Mutations of a minibinder against a plant autophagy-related protein

A tyrosine on one of the target's helices offers both an aromatic ring for packing and a hydroxyl for hydrogen bonding, with basic side chains close by. The target is an autophagy-related protein from flowering plants (Magnoliopsida), and the binder is a 65-residue miniprotein with an N-terminal loop and three helices.

Target sequence: MNSVTKRHAEASRIREKYPDRIPVIVEKAEKSDIPNIDKKKYLVPADLTVGQFVYVIRKRIKLSAEKAIFIFVENVLPPTGAIMSTIYDEKKDEDGFLYVTYSGENTFGSDR

Starting binder: PNKYYPYVSDEDVEEIRKDPKYPYMYVLNHLLMIKDLLKSGLGEKSRKYIIRIIKEIIDVLKENQ

A model of the two together, with the target as the first chain:
């Protein structure tokens, strides 16, 4: 069983056991010097907003208050008022997880 | 989370929801994002994001009057 099939089985089991949660994987953008996160897998309450989830990530990486954090889903900066479960339904990966990337800088704001 | 599943607990998430500093940090992060977007050179995509981010700041300030 390949890793995608194993993740899909894991995500399906989570959704069955915890229907009010969504499985999220959080990763640091490759070239950002923002601190690494110690835990990458999250069971996020379905009604949590993006803005609230950003604050969770800030706390986990102990980011100082004067530093920005951007989060991206499929290279798009989601509205911070959006509900995480809505984003999950629209943007989850084929392996059943929602992938969120964080960065200390805009990774797409260079409109070249 | 148990040793098989390093997931964030519900207690951690609920603490964030009750934190009286949350609206303040929300606005500060938004302002810092706008600053970074402006420094990166403006295109149409960045301009649209900045406008949305400003609207989000206004909304949270209205909610917390």
């Amino acid at each position: 069983m390949n890793s995608v099939t194993k993740r899909h089985a894991e995500a399906s089991r989570i959704r069955e056991k915890y229907p009010d949660r969504i499985p999220v994987i959080v990763e640091k953008a490759e070239k950002s010097d923002i601190p690494n996160i110690d835990k990458k897998k999250y069971l996020v309450p379905a009604d949590l907003t993006v803005g609230q989830f950003v604050y969770v990530i800030r706390k986990r990486i102990k980011l100082s208050a004067e530093k920005a954090i951007f989060i991206f889903v499929e290279n798009v900066l989601p509205p911070t008022g959006a509900i995480m479960s809505t984003i999950y339904d629209e943007k989850k990966d084929e392996d059943g997880f929602l992938y969120v990337t964080y960065s200390g800088e805009n990774t797409f704001g260079s409109d070249r | 989370p148990n040793k098989y599943y390093p997931y964030v607990s519900d207690e951690d998430v609920e603490e964030i929801r009750k934190d009286p500093k949350y609206p303040y940090m929300y606005v500060l992060n938004h302002l810092l994002m706008i600053k970074d977007l402006l420094k990166s050179g403006l295109g149409e995509k960045s301009r649209k994001y900045i406008i949305r981010i400003i609207k989000e700041i206004i909304d949270v300030l209205k909610e917390n009057q």

All structures and binding effects described here are computed rather than measured. Each design is made from the current lead and compared with it, beginning with the starting binder.

Design 1. The mutation is N2H, and the predicted hold on the target is neither tighter nor looser. Neither asparagine nor histidine makes a lasting contact from this position in the N-terminal loop. Nearby contacts rearrange, with binder Y5 gaining some and Y7 losing some. The mutation is not kept.

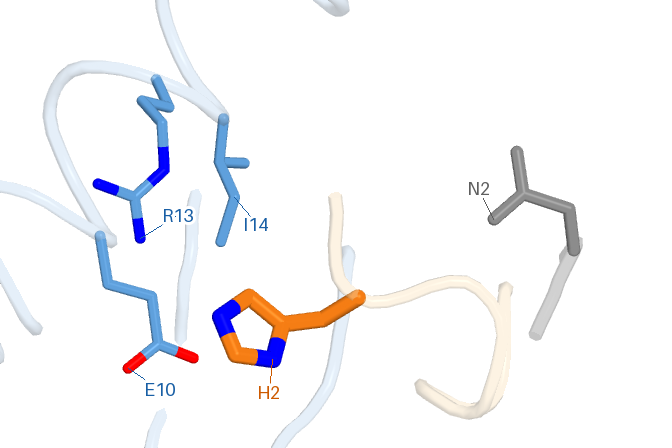
N2H near target E10, R13 and I14, with the old binder overlaid on the new pose, the old side chain gray, the new one orange and target residues blue. These views use one predicted model apiece and draw its polar contacts as dashes; only those that persist from model to model count as bonds in the text.

Design 2. Carrying D19Q/Y49I, the binder forms a weaker modelled interaction than the current lead. In the loop before helix 2, glutamine loses the aspartate's salt bridge to target K59 and hydrogen bond to Y55. In helix 3, isoleucine only grazes the target, whereas tyrosine lay against L77 and F108 and hydrogen-bonded to the L77 backbone. Either loss could be responsible.

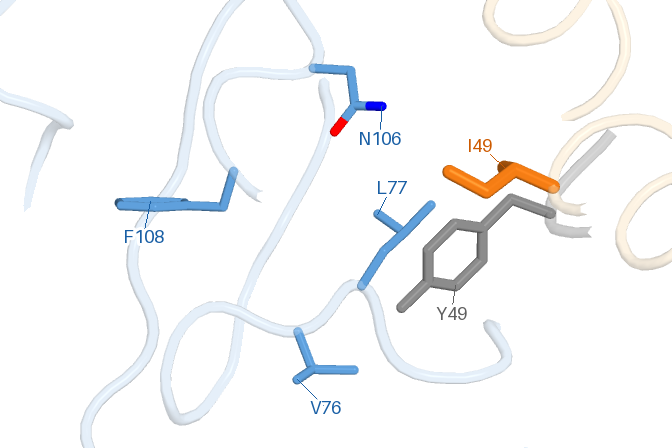
Y49I with target V76, L77, N106 and F108.

Design 3. The binder is changed by V8L, with no net effect on predicted binding. This loop residue trades packing against target Y42 for packing against P45 and V56, plus a backbone hydrogen bond to R21. Binder Y7 loses contacts, perhaps offsetting the gain, and the lead is unchanged.

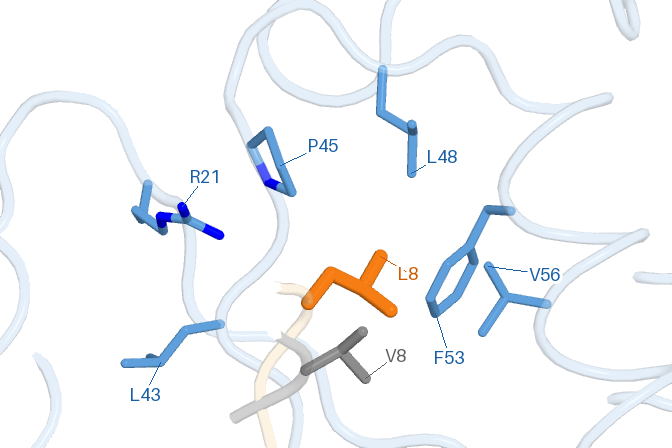
V8L with target R21, P45 and V56, the old binder overlaid on the new pose.

Design 4. If the binder takes on R17D/D36F, its engagement is expected to be impaired. Position 17 in helix 1 exchanges a salt bridge with target D47 for a hydrogen bond to Q52. In helix 2, phenylalanine reaches target F108 but loses the aspartate's hydrogen bond to the N106 backbone. The two effects cannot be separated.

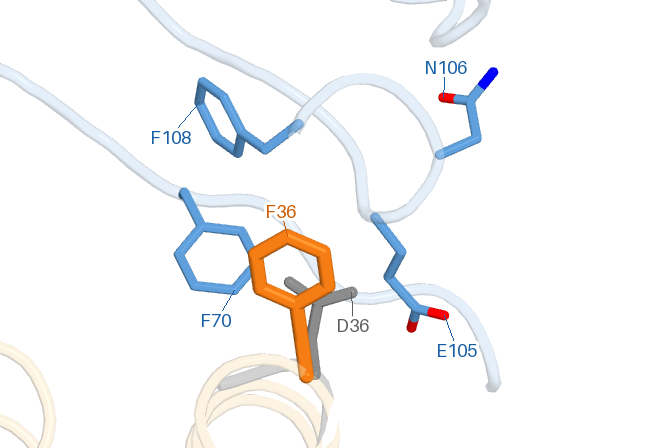
D36F with target F70, E105, N106 and F108.

Design 5. The mutations are R17F/Y49K, and the predicted hold is much looser. Phenylalanine rests against target Q52, giving up the salt bridge to D47, while lysine scarcely reaches target L77 and N106. Both designs lacking binder Y49 fare poorly, suggesting that its ring and hydroxyl matter, although each carries a second mutation.

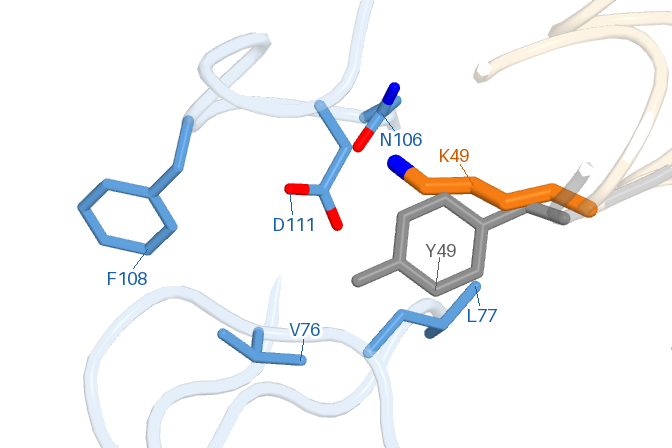
Y49K with target L77, N106 and F108.

Design 6. With D10W/N29E, the computed interaction is far weaker than that of the current lead. Tryptophan in helix 1 abandons a salt bridge with target R21 for a hydrophobic patch including V44, L48 and F53. Glutamate in helix 2 turns a hydrogen bond with target R58 into a salt bridge. These apparent gains do not explain the result, but the accompanying loss of contacts at binder D12, D19 and M25 suggests a disturbed fit.

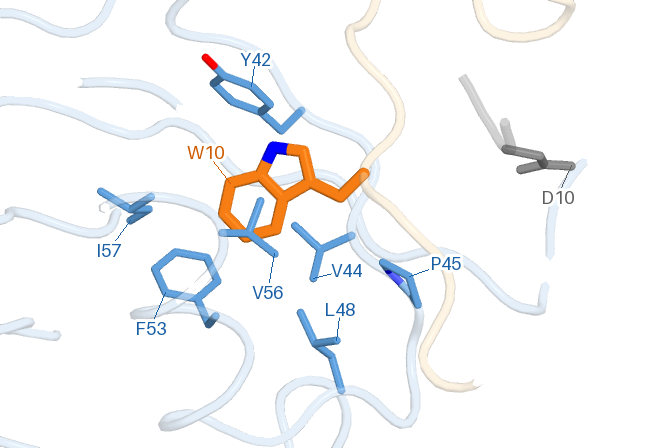
D10W with target V44, L48, F53 and V56, the old binder overlaid on the new pose.

Design 7. The binder is changed by R52W, and a large impairment of predicted binding follows. From helix 3, arginine hydrogen-bonds to the backbone of target L77 and P78. Tryptophan lies against P78 and P79 but makes neither bond, so this target loop appears to prefer a flexible hydrogen-bond donor.

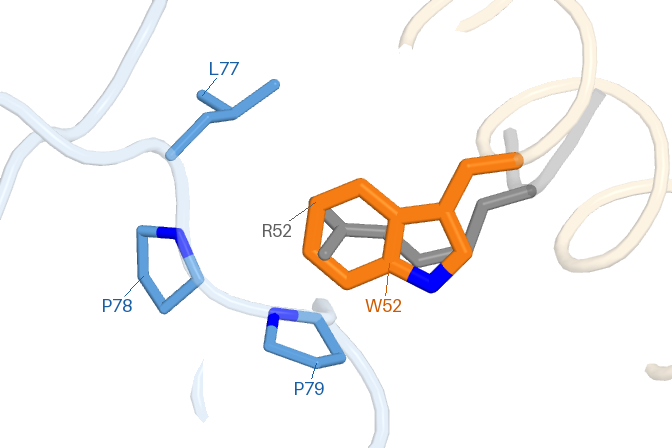
R52W with target L77, P78 and P79.

Design 8. If the binder takes on Y22F/L32F, both in helix 2, its engagement is predicted to suffer. Without its hydroxyl, residue 22 loses a hydrogen bond to the target Q52 backbone and contact with G51. Binder F32 still meets target E66 and A68, but no longer K67. Either mutation may contribute.

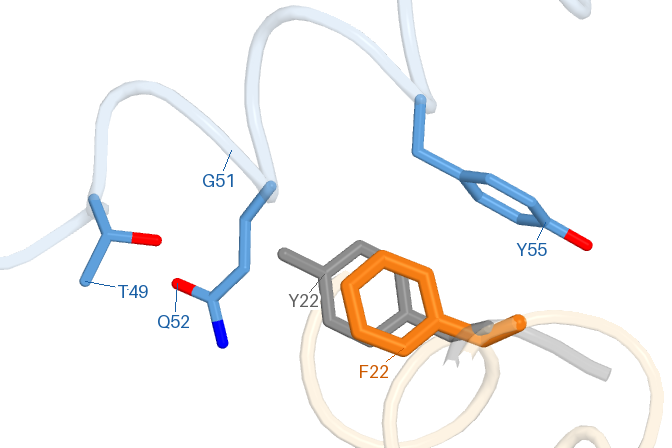
Y22F with target G51, Q52 and Y55.

Design 9. The mutation is L37M, and the modelled hold is about the same. This helix 2 position stays against target F70 and exchanges N106 for F108. Either aliphatic side chain seems to suit the aromatic surface, and leucine is retained.

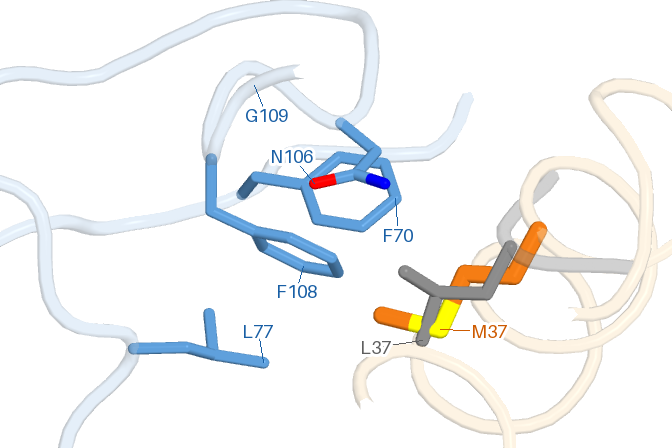
L37M with target F70, N106 and F108.

Design 10. Carrying M33Y, the binder is predicted to interact far more weakly than the current lead. Tyrosine keeps the methionine's contact with target F70 and adds L77. Further along helix 2, however, binder D36 loses target E105 and N106, and binder L37 leaves F70. The rigid ring probably crowds its neighbours away from the surface.

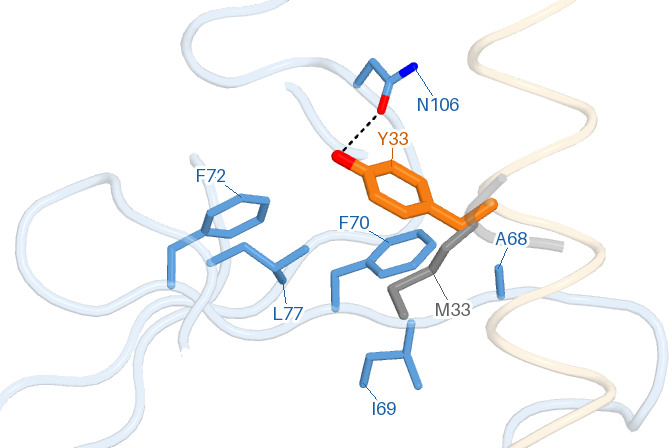
M33Y with target F70, L77 and N106.

Design 11. The binder is changed by P6V, and a large enhancement of predicted binding follows. Proline in the N-terminal loop only rests against target K39. Valine keeps that contact, adds Y42 and forms backbone-to-backbone hydrogen bonds with K41 and L43 of a target strand. Unlike proline, valine has a backbone NH and favors strand geometry, which plausibly permits this pairing. Binder Y5 also settles against the strand, and this design becomes the current lead.

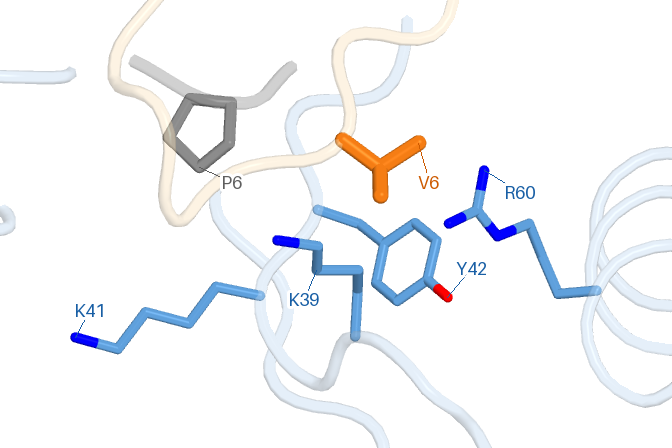
P6V with target K39, K41 and Y42, the old binder overlaid on the new pose.

Design 12. If the binder takes on Y7G/Y22L, its engagement is expected to be greatly impaired. In the current lead, binder Y7 lies against target Y18, R21 and L43 and hydrogen-bonds to R21, whereas glycine merely brushes L43. Leucine keeps target Y55 but loses G51 and Q52. Removing either tyrosine could account for the decline.

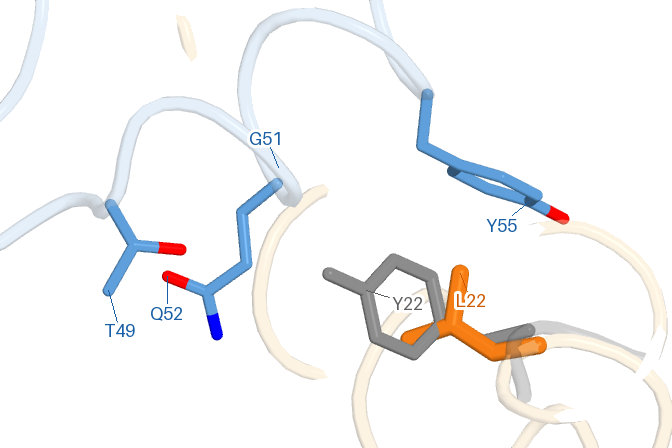
Y22L with target G51, Q52 and Y55.

Design 13. The mutations are K21E/V60F, and the predicted hold is tighter. In helix 2, lysine hardly meets target Y55, while glutamate hydrogen-bonds to it and forms a salt bridge with K59. Binder position 60 in helix 3 has no stable contact before or after. Charge complementarity is the likelier cause, though it is not tested alone, and both mutations join P6V in the lead.

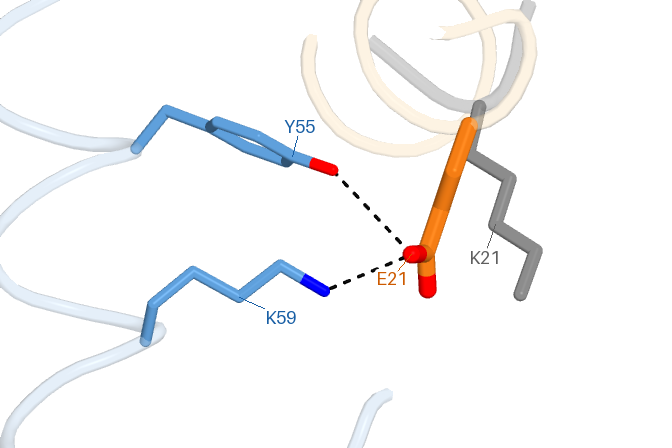
K21E with target Y55 and K59.

Design 14. Carrying Y4D, the binder forms a computed interaction that roughly matches that of the current lead. The loop tyrosine only skims target K41, and aspartate only skims K39 and K41, forming no salt bridge despite its charge. Binder K3 gains a backbone hydrogen bond to target K39, but the mutation is not adopted.

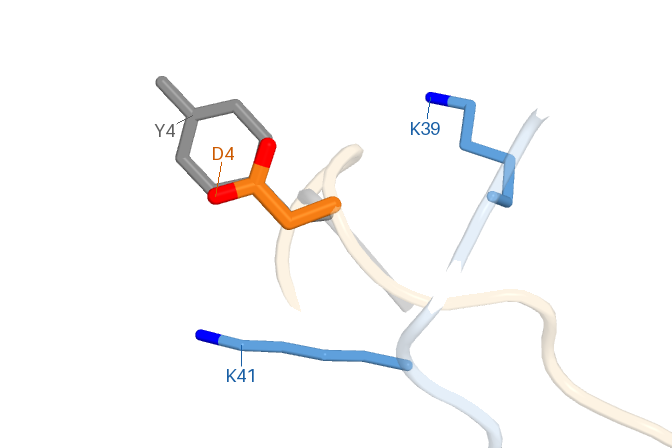
Y4D with target K39 and K41.

Design 15. The binder is changed by Y22D, and predicted binding falls sharply. Aspartate touches target Y55 but loses the packing against G51 and Q52 and the bond to the Q52 backbone. Binder M25 also parts from target Y55 and R58. Like phenylalanine and leucine, aspartate fails to reproduce the tyrosine's contacts, suggesting that the ring and hydroxyl work together.

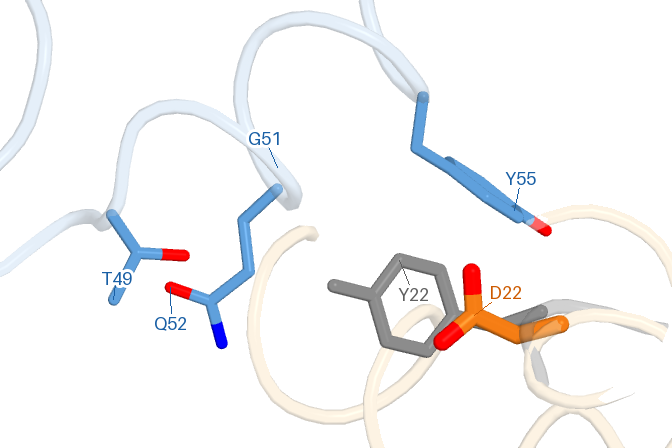
Y22D with target G51, Q52 and Y55.

Design 16. If the binder takes on R17K, its engagement is expected to be preserved. In the current lead, this helix 1 arginine no longer holds its original salt bridge, and lysine only grazes target Q52. Little seems to be at stake, and arginine stays.

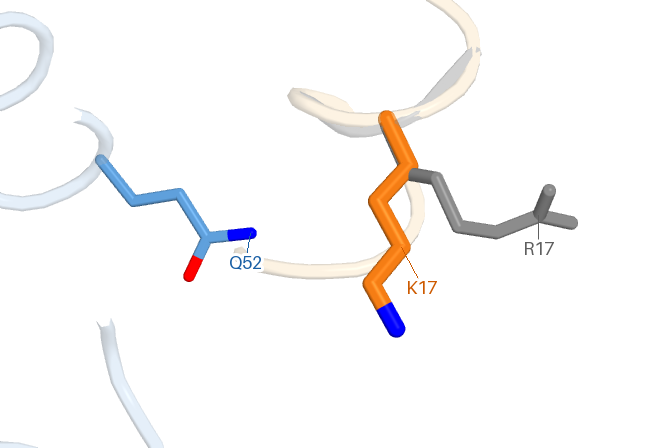
R17K with target Q52.

Design 17. The mutation is E44S, and the predicted hold is neither tighter nor looser. Glutamate in helix 3 makes only glancing contact with target D111 and R112, as serine does with D111. The side chain appears peripheral, and the lead stands.

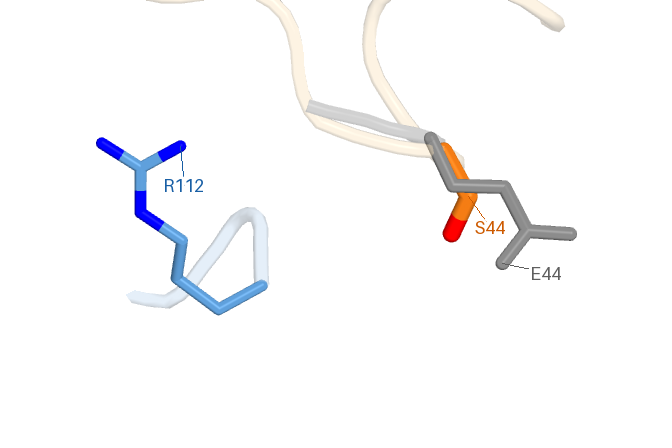
E44S with target R112.

The best binder is design 13, which carries P6V/K21E/V60F. Its interface is modelled with confidence, and its predicted binding is far better than that of the starting binder.

Final binder: PNKYYVYVSDEDVEEIRKDPEYPYMYVLNHLLMIKDLLKSGLGEKSRKYIIRIIKEIIDFLKENQ

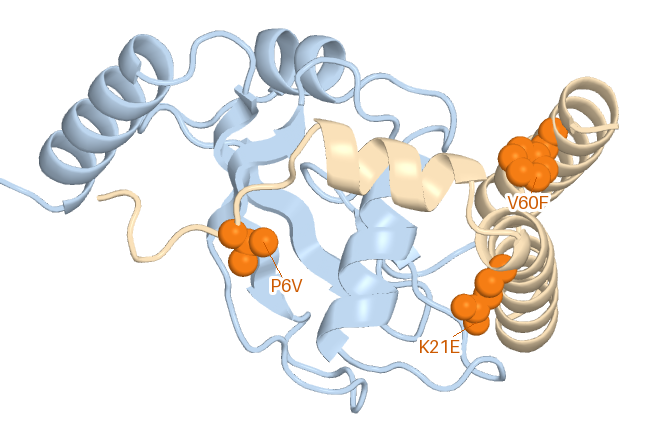
The final complex, with the target pale blue, the binder pale orange and the side chains changed by P6V/K21E/V60F as orange spheres.

The predictions favor a binder whose N-terminal backbone pairs with the target strand at K41 and L43, with valine at position 6 flanked by tyrosines. Around target Y55, they favor tyrosine at binder position 22 and probably acidic residues at 19 and 21. Target F70 is best met by aliphatic side chains, with methionine at binder position 33 and leucine or methionine at 37. The target backbone at L77 and P78 suits hydrogen-bond donors, namely binder R52 and, less certainly, Y49. Binder positions 2, 4, 8 and 44 tolerate the mutations tried, and 17 accepts lysine. The predictions disfavor proline at 6, aspartate at 22 and bulky aromatic rings at 33 or 52, where new packing comes at the expense of existing hydrogen bonds.